Editing a nanobody against a DUF4783 domain protein

The starting design is a nanobody that sits against the strands of its target, a DUF4783 domain-containing protein from Bacteroidota, touching it with all three CDR loops. Every structure and outcome here is inferred by computation, not observed in an experiment.

Target sequence: MKTRLIISTIIISFSISLHAQDSDQVMSQIKAAIKSMNASALASHFSDRIDLETPGIDGSYSKNQAEVIINDFFKKEPLKSFTINHQGSSNDGSKYMIGTYINKSDKEYRVYILIKISGDNFKINQLQFEED

Starting nanobody: QVQLVESGGGLVRTGGSLRLSCAASGSIDRLYVTKWYRQAPGLQREWIATIITKRILMYASSVEGRFTGSRENEETVYLYLNNLEPEDTAVYYCEVIMAKTGERYWGQGTQVTVSS

Predicted structure:
Amino acid sequence: MKTRLIISTIIISFSISLHAQDSDQVMSQIKAAIKSMNASALASHFSDRIDLETPGIDGSYSKNQAEVIINDFFKKEPLKSFTINHQGSSNDGSKYMIGTYINKSDKEYRVYILIKISGDNFKINQLQFEED
Amino acid sequence: QVQLVESGGGLVRTGGSLRLSCAASGSIDRLYVTKWYRQAPGLQREWIATIITKRILMYASSVEGRFTGSRENEETVYLYLNNLEPEDTAVYYCEVIMAKTGERYWGQGTQVTVSS
Repeated sequence: MKTRLIISTIIISFSISLHAQDSDQVMSQIKAAIKSMNASALASHFSDRIDLETPGIDGSYSKNQAEVIINDFFKKEPLKSFTINHQGSSNDGSKYMIGTYINKSDKEYRVYILIKISGDNFKINQLQFEED
Repeated sequence: QVQLVESGGGLVRTGGSLRLSCAASGSIDRLYVTKWYRQAPGLQREWIATIITKRILMYASSVEGRFTGSRENEETVYLYLNNLEPEDTAVYYCEVIMAKTGERYWGQGTQVTVSS
């Protein structure tokens, strides 16, 4: 029983450490996922339903549907550069990021990312790639 | 140089409606965030809304369902105040944050007075 409690404590400590590291780490991980065009890593931060806009696509999707859509976007719009221009929060606990995604054909997208707390975790609630 | 012009305040009866505007004069980037605040006499300034896009809109619980933000165009954001109550009486301020530069601009405020 005590050995099981020690193992459970280690697992809880690891989970608490990830949860306690705040929204800045989650926002950094989201930026890194986009910079690497890693749809799976990005989708790990999606809420169960996410409002998603990419060229020709605008709607509410499941996490799994949104991952497929984002992967297709990265394939069709391969990254040249991605910059976060601004990030902030609102007093309701929502966080947001505004960025510039430039593909290899020099086409610019404005990127809007809305992050809300869901239980103990920050999740992407809305993601928009808007053609400039 | 960017200047913010707030307008649309006034005196209105309980249950009435107003449309506030936050308009930037001068050259403004499309990448910006508008935040609305209000300050009632003797109270601290209260955040009430954040408007980023036509779809990315956040509201304080005290106004959710009654107030609606709208990004009209590149230079103008509206805040629609519906079903106004005397407790909504305050000076309303907008703050605009230019995303690319981080520059912040404040309006001078517009007075909203709700009579019973």

Residues are numbered sequentially along each chain, not by an antibody scheme. The binder's L31, V33, I52, T53 and A99 cover a patch formed by target Y96, I98 and Y112, while its I56 and M58 meet target L114. Binder K35 and T50 hydrogen-bond to the target's S89 backbone and S90, respectively, and binder R55 forms a salt bridge with target D58.

Round 1 tries I52W+T53V, which scores far below the starting design. Both original CDR2 residues rest on target Y112, and I52 also reaches target Y96 and I98. The variant cannot be placed reliably, so crowding by the tryptophan is only a possible explanation.

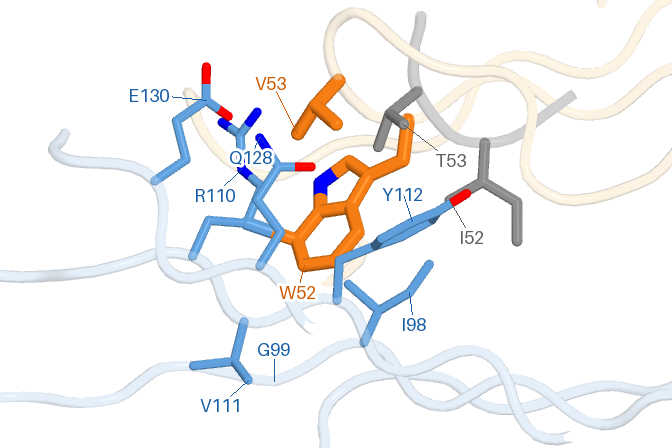
I52W+T53V near target I98, R110 and Y112, with old side chains in gray, new ones in orange and target residues in blue. Throughout, dashed lines are the polar contacts of just the one model drawn; a bond that most other predictions lack is treated as absent in the text.

In round 2, I52V+A99W scores below the start. Valine keeps the isoleucine's partners, and the tryptophan extends from target I98 to N85, H86 and R110. However, binder L31 loses target I98 and Y112, suggesting that the new packing comes at a neighbor's expense.

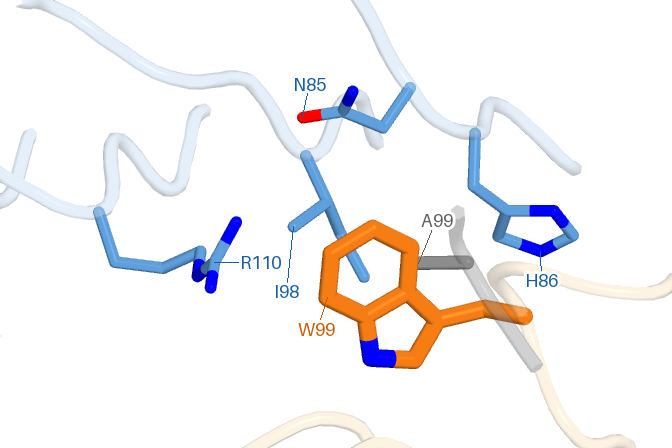
A99W with target N85, H86, I98 and R110.

Round 3, T53P+R55A, also scores below the start. Proline still lies against target Y112, but alanine gives up the salt bridge to target D58, and the backbone hydrogen bond to target Q126 disappears. Losing that charge pair is a plausible cost, though proline may also strain the loop.

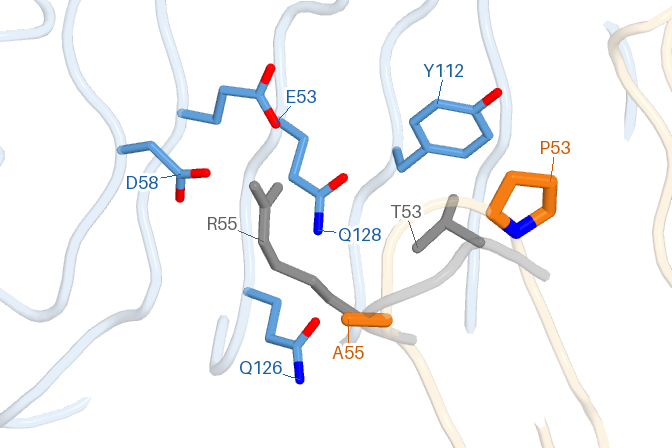
T53P+R55A with target D58, Y112 and Q126.

With R30G+V33T, round 4 scores far below the start. Glycine removes a positive charge from beside target R110, which might seem helpful, and threonine keeps the valine's contact with target Y96. The contacts do not explain the drop; a looser CDR1 or a polar group against the ring could contribute.

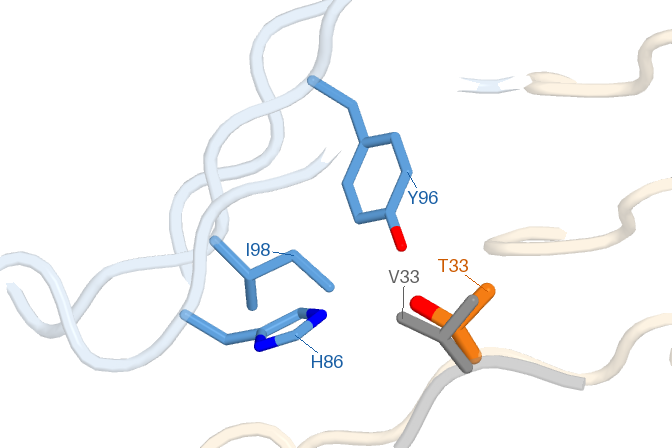
V33T with target H86, Y96 and I98.

Round 5 introduces L31W+Y59Q and scores below the start. The leucine lay against target I98, R110 and Y112, whereas tryptophan finds no lasting partner, perhaps because it does not fit the same space. Binder Y59 only grazed target D92, and glutamine makes no stable contact.

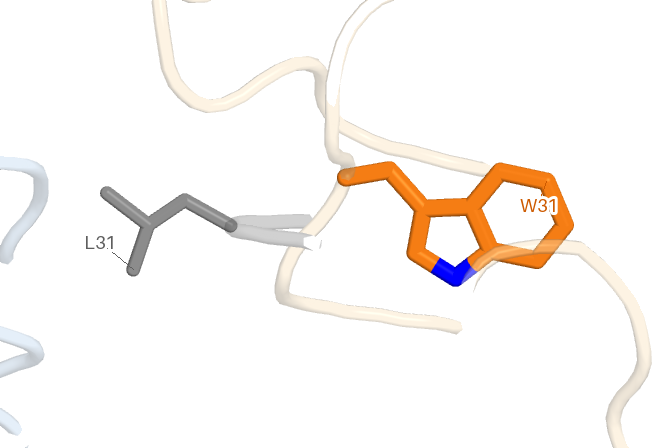
L31W, with the old binder laid onto the new pose and no target residue near enough to draw.

Round 6 brings R55K+M58I, which scores above the start. The arginine paired with target D58, while lysine forms salt bridges with both E53 and D58. Isoleucine keeps the methionine's packing against target S94 and L114 and adds S90. Either better charge pairing or a snugger branched side chain could account for the gain. Both edits are carried forward into the best design so far.

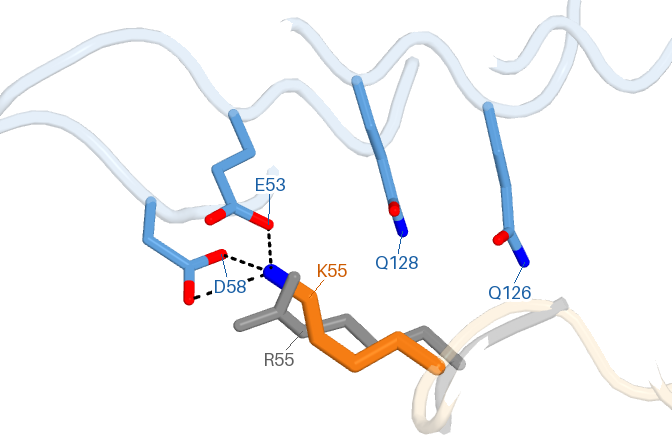
R55K with target E53, D58, Q126 and Q128.

In round 7, T50Y+I56Q scores far below the best design so far. Binder T50 hydrogen-bonded to target S90, and binder I56 lay among target Y112, L114, Q126 and Q128. No dependable pose emerges for the variant. A bulky ring at a small polar site and an amide at a largely nonpolar one are both suspects.

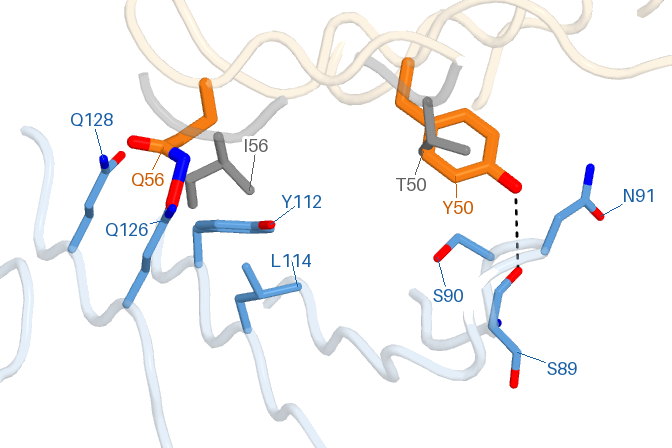
T50Y+I56Q with target S90, Y112, L114, Q126 and Q128.

The round 8 pair, I56L+K100S, scores far below the best design so far. Leucine holds target Y112 and L114 but lets go of Q126 and Q128, and serine loses the lysine's contact with target N85. Binder T53 also loses a hydrogen bond to target Q128. Contacts thin out in both CDR2 and CDR3, so neither edit can be singled out.

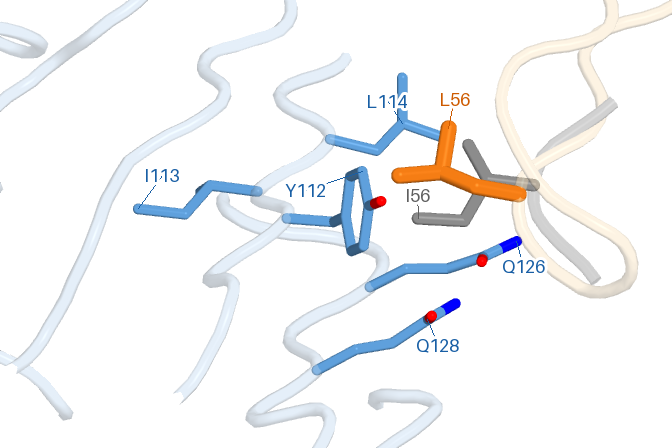
I56L with target Y112, L114, Q126 and Q128.

Round 9 tests V33A+A99H, and the result scores far below the best design so far. Binder V33 and A99 sat on target Y96 and I98, respectively. Shrinking one and enlarging the other may spoil the fit over this patch, but the variant's placement is too uncertain to tell.

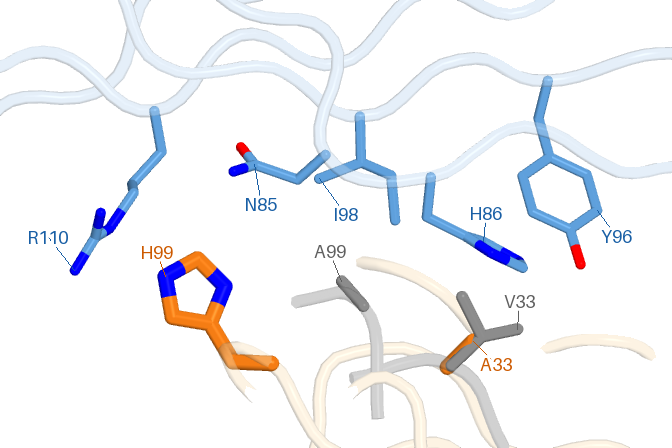
V33A+A99H laid onto the earlier design's pose, with target H86, Y96, I98 and R110.

In round 10, V33P+I58S scores far below the best design so far. Serine hydrogen-bonds to target S90 but gives up the isoleucine's packing against target S94 and L114. Proline touches target I98 as well as Y96, while binder L31 loses target I98 and R110. New CDR3 contacts, including a salt bridge from K100 to target E108, apparently cannot make up for the lost packing.

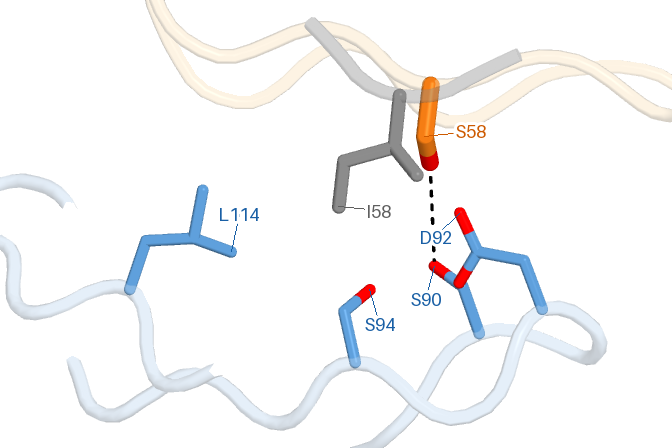
I58S with target S90, D92, S94 and L114.

Round 11 combines I56L+I97T and scores far below the best design so far. Leucine keeps target Y112, L114 and Q126 but misses Q128. Binder I97 only brushed target H86 and Y96, and threonine holds neither. Nearby, binder A99 and K100 lose target I98 and N85, hinting that CDR3 has shifted. As in round 8, the leucine's own effect is unresolved.

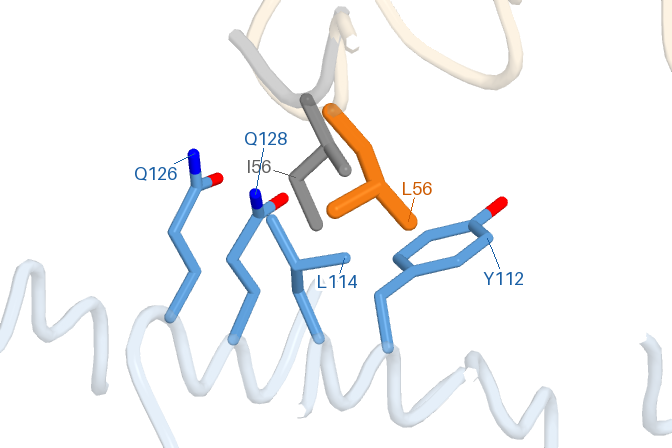
I56L beside target Y112, L114, Q126 and Q128.

With T50H+I58R, round 12 scores far below the best design so far. Histidine preserves the hydrogen bond to target S90 and adds contact with target Y96. Arginine still meets target S90 and L114 and gains a salt bridge to D92, but it also brings its positive charge close to target K116. That repulsion, or the added bulk of both residues, may outweigh the gains.

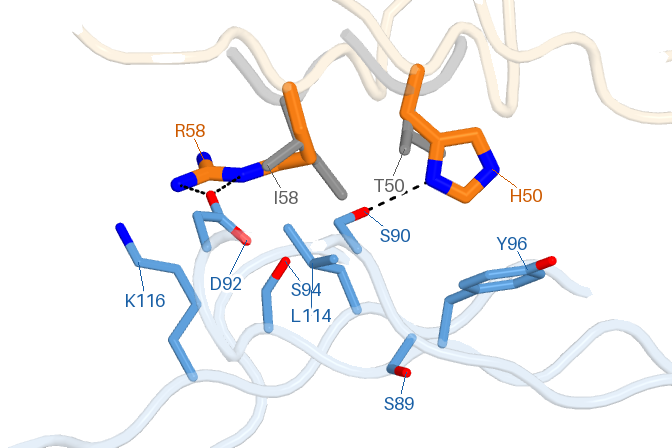
T50H+I58R with target S90, D92, Y96, L114 and K116.

Round 13 tries Y32E+I97Y, which scores above the best design so far. Binder Y32 had no regular partner, whereas glutamate lies against target I98, forms a salt bridge with R110 and hydrogen-bonds to Y112. It takes over the target residues that binder L31 now releases, and its carboxylate suits both the arginine's charge and the tyrosine's hydroxyl. In CDR3, Y97 settles against target H86, which isoleucine only skimmed, and the A99 backbone gains a hydrogen bond to target R110. Either edit may contribute, and both are kept.

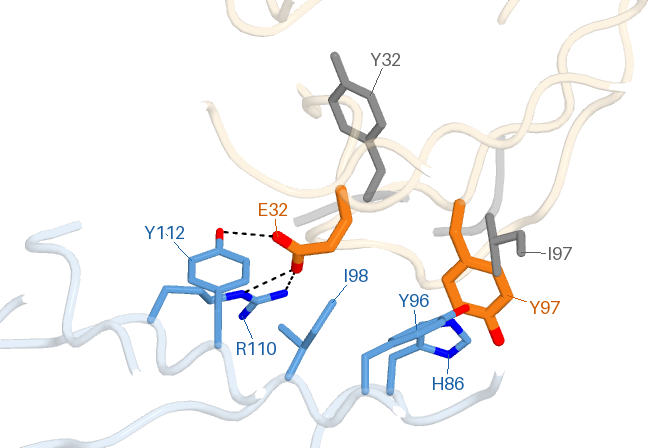
Y32E+I97Y with target H86, I98, R110 and Y112.

In round 14, I28G+R104N scores above the round 13 design. Neither position has a lasting target contact before or after, and some interactions elsewhere disappear, including a salt bridge from binder R30 to target D132. The contacts leave this gain unexplained, although loop shape or reduced positive charge could play a part. Both edits join the best design so far.

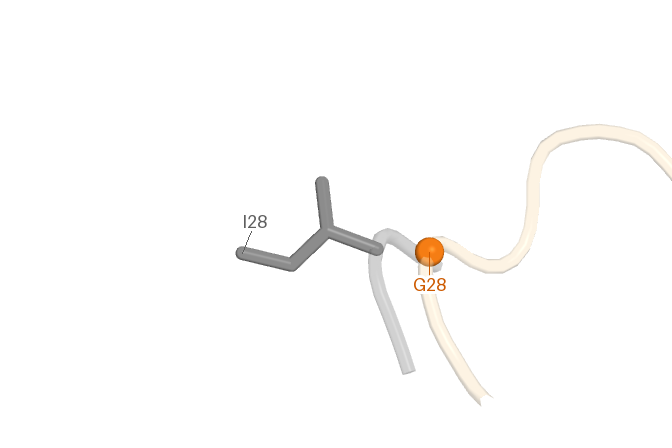
I28G, with no target residue near enough to draw.

Round 15, T53S+I56L, scores about level with the best design so far. Serine keeps the threonine's hydrogen bond to target Q128 and its contact with Y112. Leucine stays on target L114 and trades Q126 and Q128 for Y112. It is therefore tolerated in this setting, which cautions against blaming it alone for rounds 8 and 11. Neither edit is carried forward.

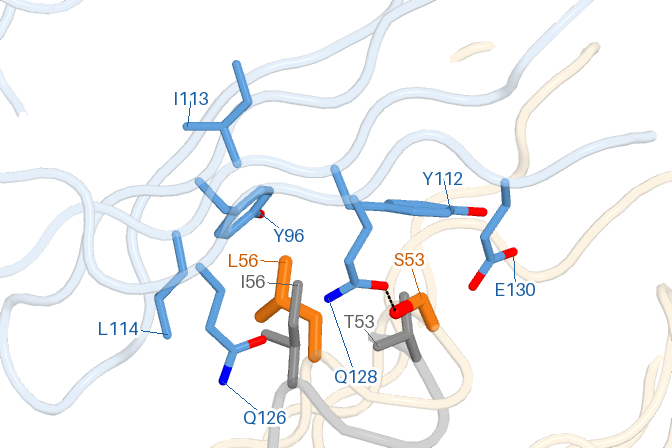
T53S+I56L with target Y112, L114, Q126 and Q128.

Round 16 applies E32Y+Y97I and scores far below the best design so far. This reverses round 13. Tyrosine lies against target N85, H86, I98 and R110, but the glutamate's salt bridge to target R110 and hydrogen bond to target Y112 are gone. Binder R30 also loses its hydrogen bond to that tyrosine. Isoleucine still reaches target H86, so position 32 looks the likelier cause, though the edits are not tested separately.

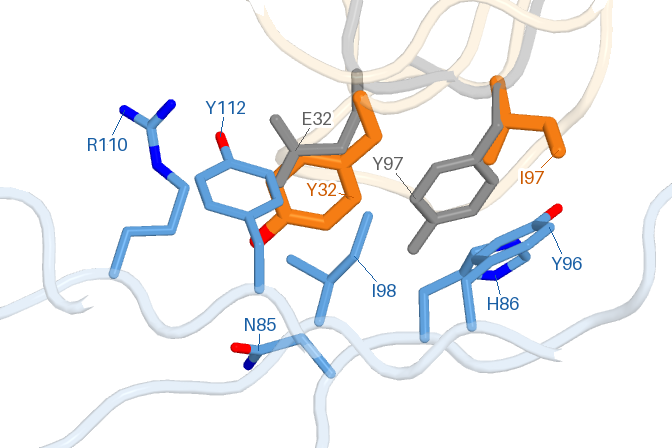
E32Y+Y97I with target N85, H86, I98, R110 and Y112.

The best design overall comes from round 14 and carries I28G+Y32E+R55K+M58I+I97Y+R104N. It scores far above the start, and its interface is predicted with confidence.

Final nanobody: QVQLVESGGGLVRTGGSLRLSCAASGSGDRLEVTKWYRQAPGLQREWIATIITKKILIYASSVEGRFTGSRENEETVYLYLNNLEPEDTAVYYCEVYMAKTGENYWGQGTQVTVSS

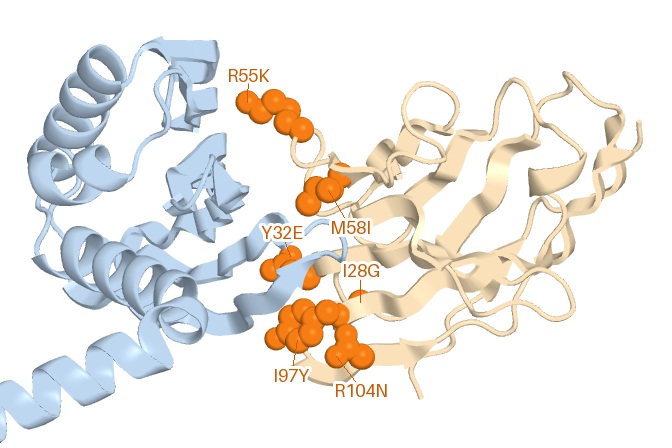
The whole final complex, with the target in pale blue, the binder in pale orange and side chains that differ from the start as orange spheres.

Against this target, the predictions favor compact nonpolar side chains over the strands: binder V33 on target Y96, binder I52 on target Y96 and Y112, and binder I56 on target L114, Q126 and Q128. Binder I58 meets target S90, with framework W47 against the target's N91 and D92 loop. Around this packing, they favor matched charges: an acid at binder position 32 facing target R110 and Y112, and a base at 55 facing target D58. The preferred design also has small hydroxyl side chains at 50 and 53 for target S90 and Q128, a lysine at 35 for the target's S89 backbone, and a tyrosine at 97 against target H86.

Because the edits come in pairs, the warnings are inferences. The predictions lean against large rings at binder positions 31, 50, 52 and 99, against replacing V33, and against removing the charge at 32 or 55. They also disfavor polar or charged replacements at 56 and 58, even where these offer a new hydrogen bond or salt bridge.